A nanobody against the sporulation regulator SpoIIID

The starting design is a nanobody that sets all three of its CDR loops against a helical surface of SpoIIID, a transcriptional regulator of sporulation in Bacillota. Every structure and binding effect described here is computed, and none is measured. Residues are numbered sequentially along each chain, without an antibody numbering scheme.

Target: MQDHIRQRVLDISRHIIKTSATVRKTATLFGVSKSTVHKDVTERLPSINEQMALEVRKILDTNKAERHLRGGEATRKKYKEQEDSSLPGKDFPYS

Starting nanobody: QVQLQESGGGLVQPGGSLRLSCAASGSISMILNSGWYRQAPGKQREQVATIGRYGGAKYADSVKGRFTISRDNAKNTVYLQMNSLKPEDTAVYYCNALIMYPDDSTVDSWGQGTQVTVSS

Predicted complex (target, then binder):
């Protein structure tokens, strides 16, 4: 495993453990894809630190359960797509 | 609070080169996504180049092949190498960075800007 990937996996994992951030929020914050975050913490992290991997898995499972309970079947049908991933479009202010 | 300090701007002839630096000072955990923006008089600020902490650089079409963004994470510094400069590159260049503090809070921070003038 390349050193920069190991560091990315550790940075991402520590952040999730400390803040309980979702995969989506973490991906946006660290500038990587959601699939990269997921692969880092599910496939790469166990070989680096098994205890952290278990802890992150718990957090992700909890986040998923909360999303399901909050799922809002009503809102799902209302939105055509939330792929407007621009989401707050908020990235950098114009001054 | 973090301070972003740009340097490396100045006056240069067409075809010349400049290297901009943006150093973050203060007690920070890391710089995440960062980049360079520019604003010429009477124009809107535009994105020039961005770079993620783990790679992934993006460039405006007008600078592709001439500008290179890079970063040195150990020095908390982001660079913009500008080659083959043209008069239309004349602008104030601003550094922007998403800063993570040790408590995992994040702040979107901007530098004060550095003037780049490309003139015959």
């Amino acid at each position: 495993m390349q050193d920069h990937i190991r560091q990315r996996v550790l940075d991402i994992s520590r952040h999730i453990i400390k803040t309980s951030a979702t995969v989506r929020k973490t991906a946006t914050l660290f500038g990587v894809s959601k699939s990269t975050v997921h692969k880092d913490v599910t496939e790469r992290l166990p070989s680096i630190n098994e205890q952290m991997a278990l802890e992150v898995r718990k957090i992700l499972d909890t986040n998923k359960a909360e999303r399901h309970l909050r799922g809002g079947e009503a809102t799902r049908k209302k939105y055509k797509e939330q792929e407007d991933s621009s989401l707050p479009g908020k990235d950098f202010p114009y001054s | 609070q973090v301070q972003l300090q740009e340097s490396g701007g100045g006056l240069v002839q067409p075809g010349g080169s400049l290297r901009l630096s943006c150093a973050a000072s203060g007690s920070i955990s890391m710089i995440l996504n960062s980049g360079w923006y520019r604003q010429a008089p009477g124009k809107q600020r535009e994105q020039v180049a961005t770079i993620g902490r783990y790679g992934g650089a993006k460039y405006a079409d007008s600078v592709k092949g001439r500008f290179t963004i890079s970063r040195d994470n150990a020095k908390n510094t982001v660079y913009l190498q500008m080659n083959s400069l043209k008069p239309e590159d004349t602008a104030v260049y601003y550094c922007n960075a998403l800063i993570m503090y040790p408590d995992d809070s994040t702040v979107d921070s901007w530098g004060q800007g550095t003037q780049v003038t490309v003139s015959s």

Binder residues Met30, Arg53 and Tyr54 gather around the target's Asp11, while binder Leu32 and Met100 lie against the target's Leu29 and Phe30. In CDR3, Pro102 and Asp104 meet target Lys18, and Thr106 rests on target Leu29. Framework Trp110 touches the target's Pro93. Each step makes replacements in the parent, the best design so far, and is judged against it.

The first step, P102R, leaves predicted binding about level, and the parent stays. Binder Pro102 hydrogen-bonds to target Lys18 through its backbone, and arginine keeps that bond, which probably explains the tolerance. The pose shifts, and binder Asp104 stops packing against target His15.

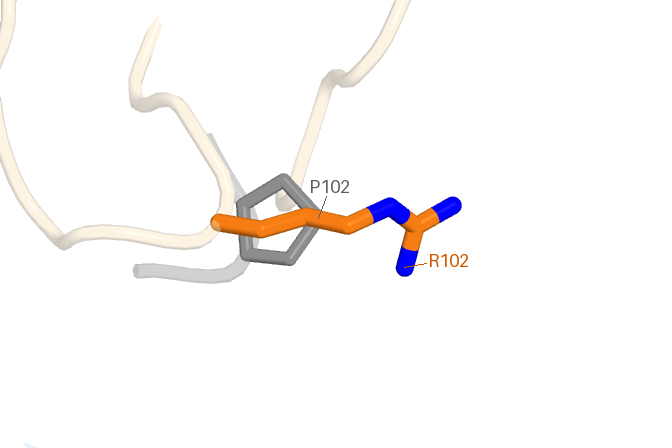
P102R, with the old side chain gray and the new one orange; target residues, blue in these close-ups, are too distant to be drawn here. The close-ups each come from a single predicted structure, whose polar contacts are dashed; the description keeps to bonds found in a majority of the models.

L32H/R53K/N96V gives a far poorer predicted binder, with no reliable placement on the target. In the parent, Leu32 covers target Leu29 and Phe30, Arg53 forms a salt bridge with target Asp11, and Asn96 has no lasting contact. Histidine is more polar than leucine, and lysine keeps arginine's charge without its forked hydrogen-bonding group, but the blame cannot be apportioned.

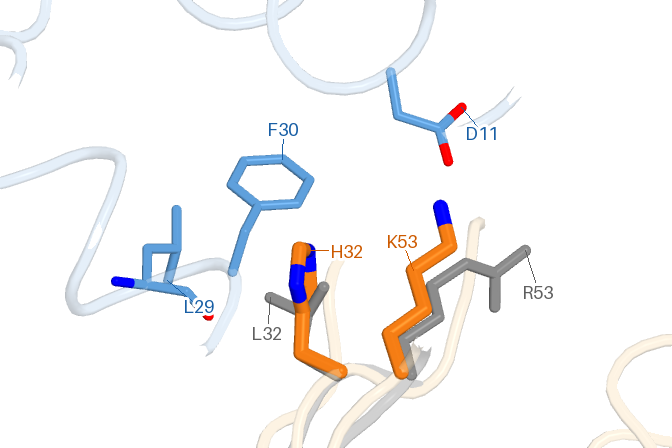
L32H and R53K laid onto the parent's pose, beside target Asp11, Leu29 and Phe30.

With P102R/D104G/D108T, the modelled interface deteriorates sharply and no dependable pose remains. Glycine removes the side chain with which binder Asp104 hydrogen-bonds to target His15, forms a salt bridge with Lys18 and packs against both and Thr19. Since P102R is tolerated alone, suspicion falls on the other two replacements or the combination, although binder Asp108 has no steady partner on the target.

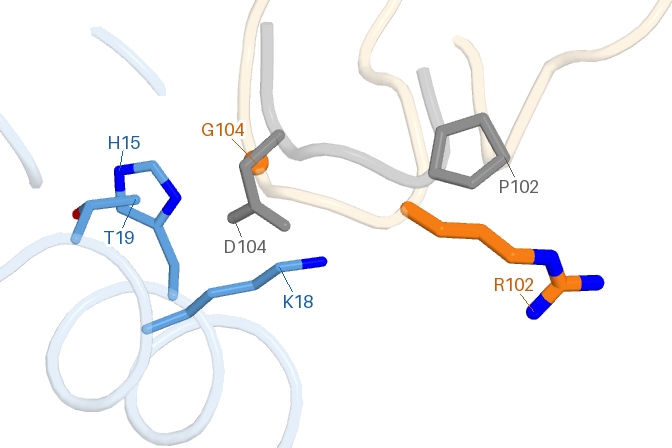
D104G and P102R laid onto the parent's pose, near target His15, Lys18 and Thr19.

D104K underperforms badly in silico, leaving the binder without a settled position. It puts a positive charge where aspartate pairs with target Lys18, so repulsion is a likely cause.

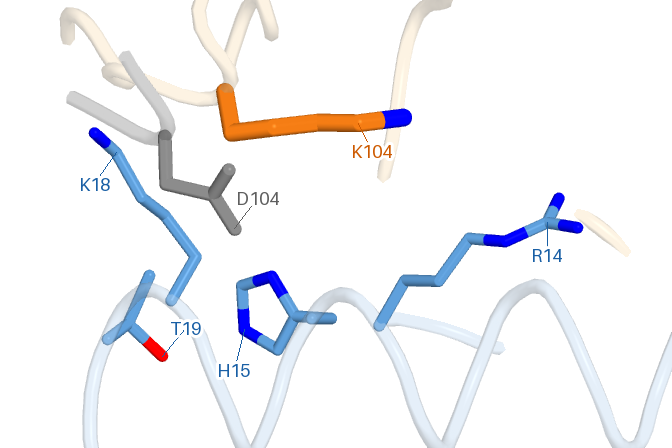
D104K with target Arg14, His15, Lys18 and Thr19.

L32Y is a much poorer predicted binder and yields no trustworthy complex. Binder Leu32 fits against the nonpolar side chains of target Leu29 and Phe30. A larger, rigid ring with a hydroxyl may suit that spot in neither shape nor polarity.

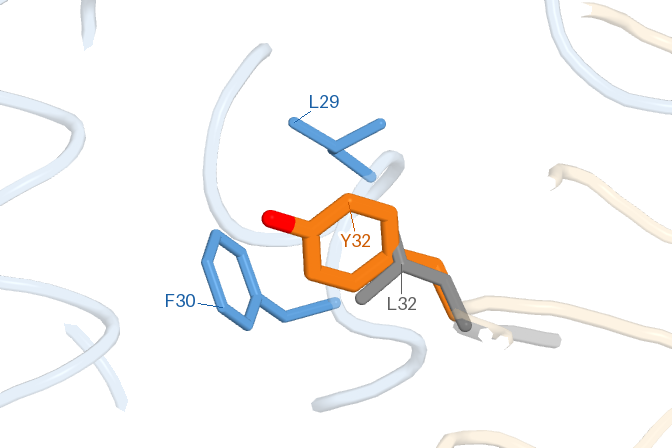
L32Y beside target Leu29 and Phe30.

Under Y54W the modelled interface deteriorates severely, and the pose becomes uncertain. Binder Tyr54 packs against target Arg8, Asp11 and Phe30 and hydrogen-bonds to Asp11. Tryptophan is also aromatic, but it is bulkier and lacks the hydroxyl, which suggests that the site needs more than just a ring.

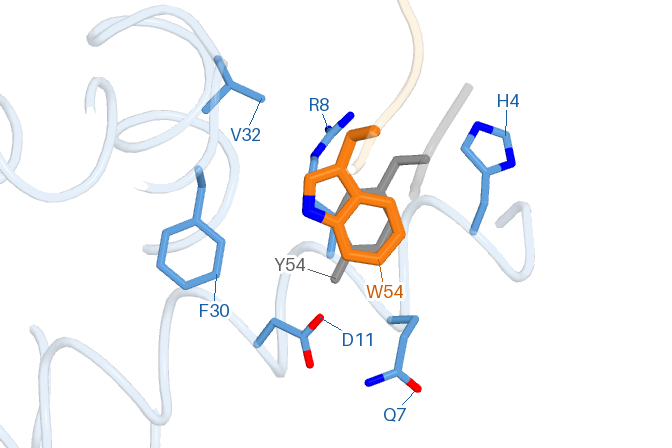
Y54W among target His4, Gln7, Arg8, Asp11, Phe30 and Val32.

N33T/R53E/N96W falls far behind the parent in silico and finds no reliable pose. Glutamate turns the salt bridge between binder Arg53 and target Asp11 into a meeting of like charges. That is a plausible cause, though the replacements at binder Asn33 and Asn96, neither in steady contact, may also contribute.

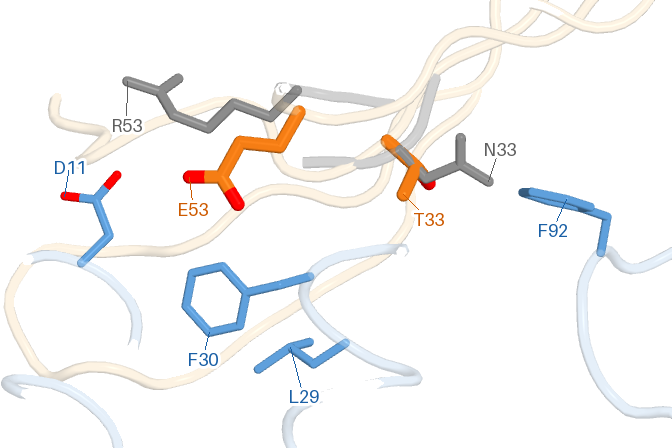
R53E and N33T laid onto the parent's pose, with target Asp11, Leu29, Phe30 and Phe92.

D104Q performs about as well as the parent in silico and is not carried forward. Glutamine still packs against target Lys18 but gives up the salt bridge and the contacts with His15 and Thr19. As the pose shifts, binder Leu98 settles onto target Leu29, Met100 leaves it, and Pro102 loses its bond to Lys18. The negative charge thus seems dispensable when a neutral polar side chain takes its place, whereas the positive lysine is not tolerated.

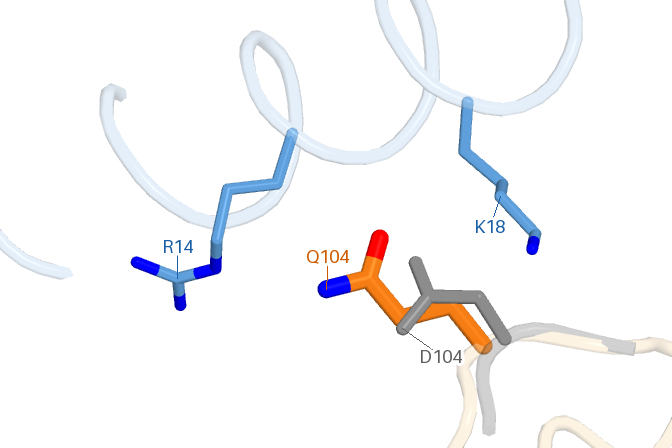
D104Q near target Arg14 and Lys18, with the parent laid onto the new pose.

L32Y/L98I/D108F is a far poorer predicted binder, again without a dependable pose. Binder Leu98 only grazes target Leu29 in the parent, and Asp108 has no steady contact. L32Y is damaging enough alone, so the result says little about its companions except that they do not rescue it.

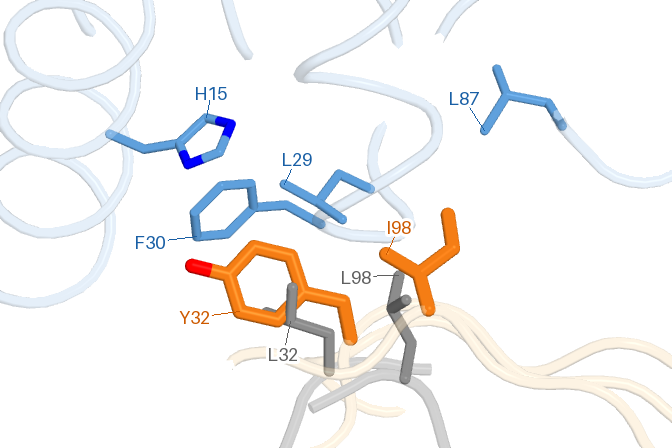
L32Y and L98I with target His15, Leu29, Phe30 and Leu87.

N96D underperforms by a wide margin in silico, and the binder has no clear placement. Binder Asn96 makes no lasting contact with the target, so the contacts do not explain this. The added charge might disturb the base of CDR3.

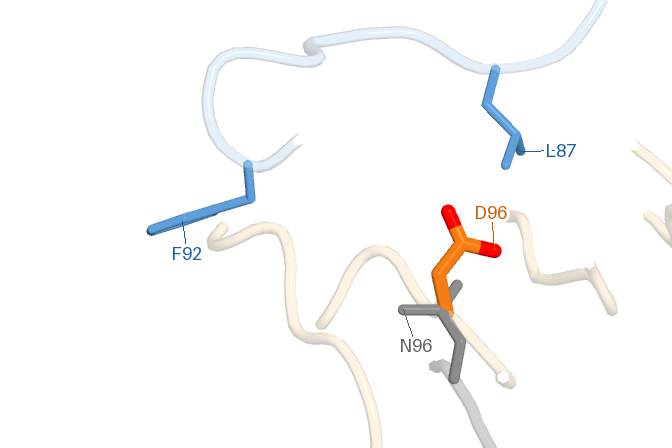
N96D with target Leu87 and Phe92.

With Y54Q/N96L/T106D, the modelled interface deteriorates greatly and no firm pose emerges. The binder loses the ring that lies against target Arg8, Asp11 and Phe30, and gains a charge where its Thr106 packs against nonpolar target Leu29. Either could be costly, as could altering binder Asn96.

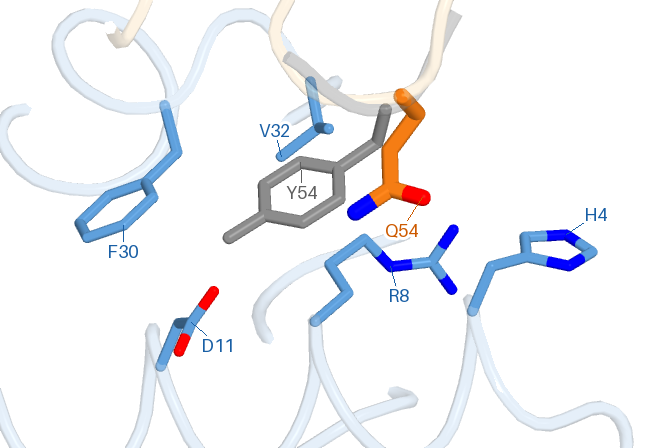
Y54Q laid onto the parent's pose, among target His4, Arg8, Asp11, Phe30 and Val32.

D103Y makes a much poorer predicted binder, whose position cannot be fixed. Binder Asp103 only brushes target Lys18, too little contact to account for the loss. It may help shape the loop or offer a favorable charge near the lysine.

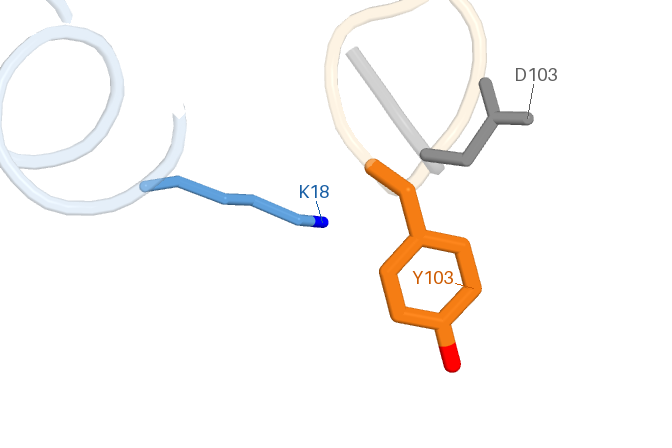
D103Y laid onto the parent's pose, beside target Lys18.

S29L outperforms the parent by a wide margin in silico and becomes the new parent. Binder Ser29 in CDR1 has no steady contact, and the leucine only just reaches target Arg14. So light a touch hardly explains the gain. The pose also shifts, so the larger nonpolar side chain may help by changing how the loop sits.

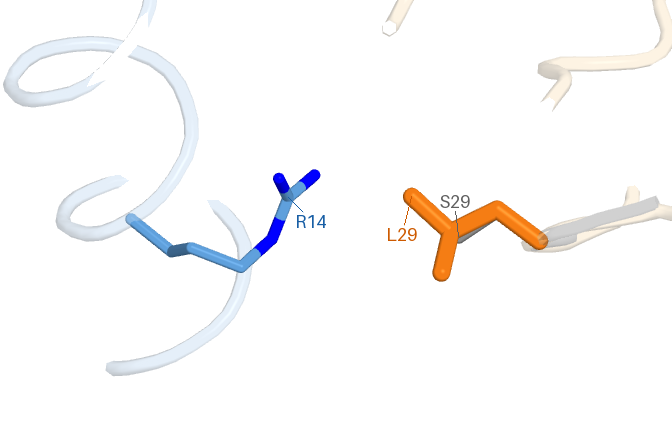
S29L beside target Arg14.

N33D/L98R/Y101L, added to S29L, is a better predicted binder, and all three replacements are carried forward. Where binder Leu98 grazes target Leu29, arginine hydrogen-bonds to that residue's backbone. Binder Asp33 loses the faint contact of Asn33 with target Phe30 and Gly31, and position 101 has no steady contact before or after. The pose shifts, and binder Leu32 leaves target Leu29 but stays on Phe30. The new bond is an attractive explanation, since arginine is a long-reaching hydrogen-bond donor, but no variant isolates it.

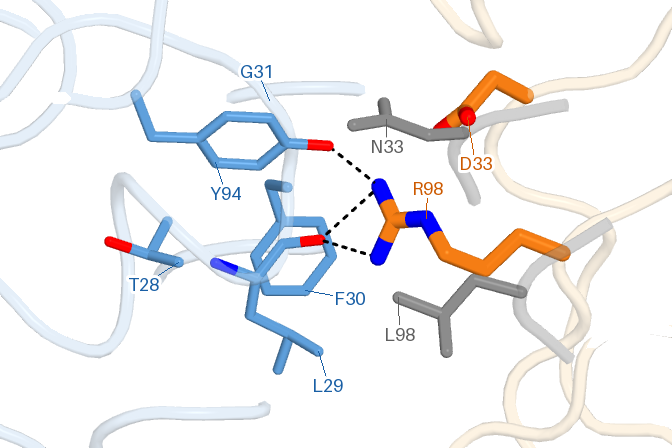
L98R and N33D with target Thr28, Leu29, Phe30, Gly31 and Tyr94.

Y54P/P102G/D103N underperforms the new parent heavily in silico and has no reliable pose. Proline removes the packing of binder Tyr54 and its hydrogen bond to target Asp11. The other replacements add flexibility and remove a charge in the CDR3 stretch facing target Lys18. Their separate effects are unknown.

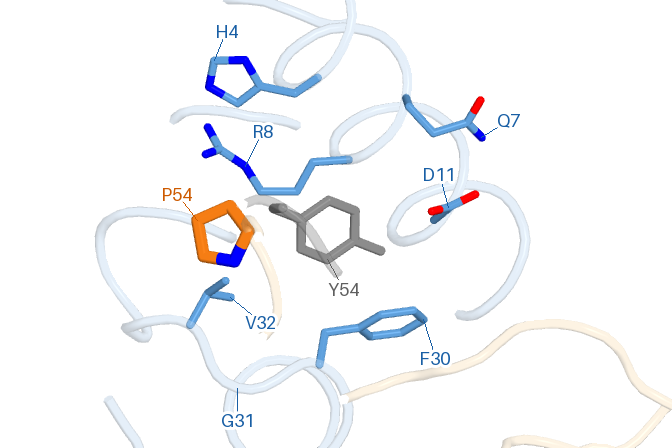
Y54P laid onto the parent's pose, with target His4, Gln7, Arg8, Asp11, Phe30, Gly31 and Val32.

T106V leaves the modelled interface about as good as before, and the parent is retained. Binder Thr106 by now only skims target Leu29, and valine, with a methyl in place of the hydroxyl, packs against it. The closer nonpolar contact brings no clear predicted gain.

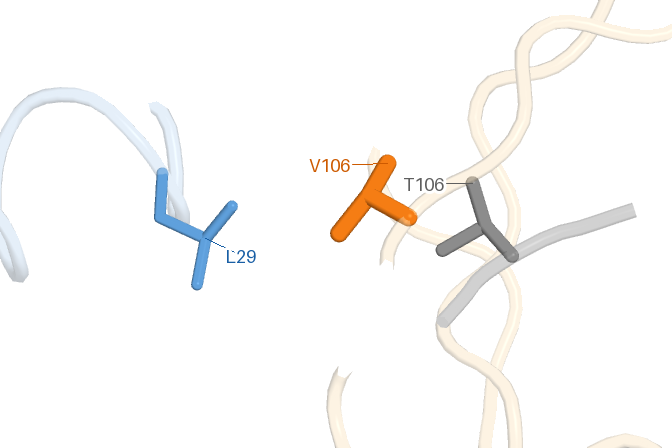
T106V beside target Leu29.

The best design overall carries S29L/N33D/L98R/Y101L. It is a far better predicted binder than the starting design, and its interface is modelled with confidence.

Final nanobody: QVQLQESGGGLVQPGGSLRLSCAASGSILMILDSGWYRQAPGKQREQVATIGRYGGAKYADSVKGRFTISRDNAKNTVYLQMNSLKPEDTAVYYCNARIMLPDDSTVDSWGQGTQVTVSS

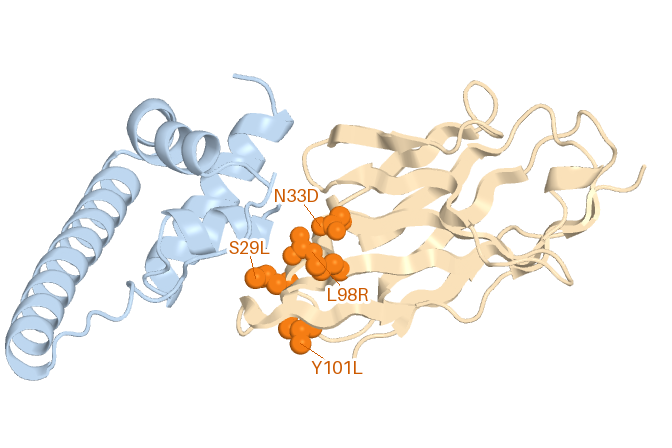
The final complex, with the target pale blue, the binder pale orange and the side chains that differ from the start as orange spheres.

The predictions favor a binder that engages three patches of this target. Around target Asp11, they favor keeping Met30 for packing, Arg53 for the salt bridge, and Tyr54 for both packing and hydrogen bonding, although Met30 is never varied and Arg53 never alone. At target Leu29 and Phe30, they favor the nonpolar, non-aromatic Leu32 and Met100, with Arg98 bonding to the target backbone as part of a beneficial trio. At target His15, Lys18 and Thr19, they favor an acidic or neutral polar side chain at binder position 104, supported in the best design by the backbone of position 102.

Leucine at binder position 29 gives the largest predicted gain despite its faint contact, while Arg102 and Val106 are merely tolerated. The predictions disfavor tyrosine at binder positions 32 and 103, tryptophan at 54, lysine at 104 and aspartate at 96. The results at 96 and 103 warn that a residue with little or no target contact is not necessarily free to change.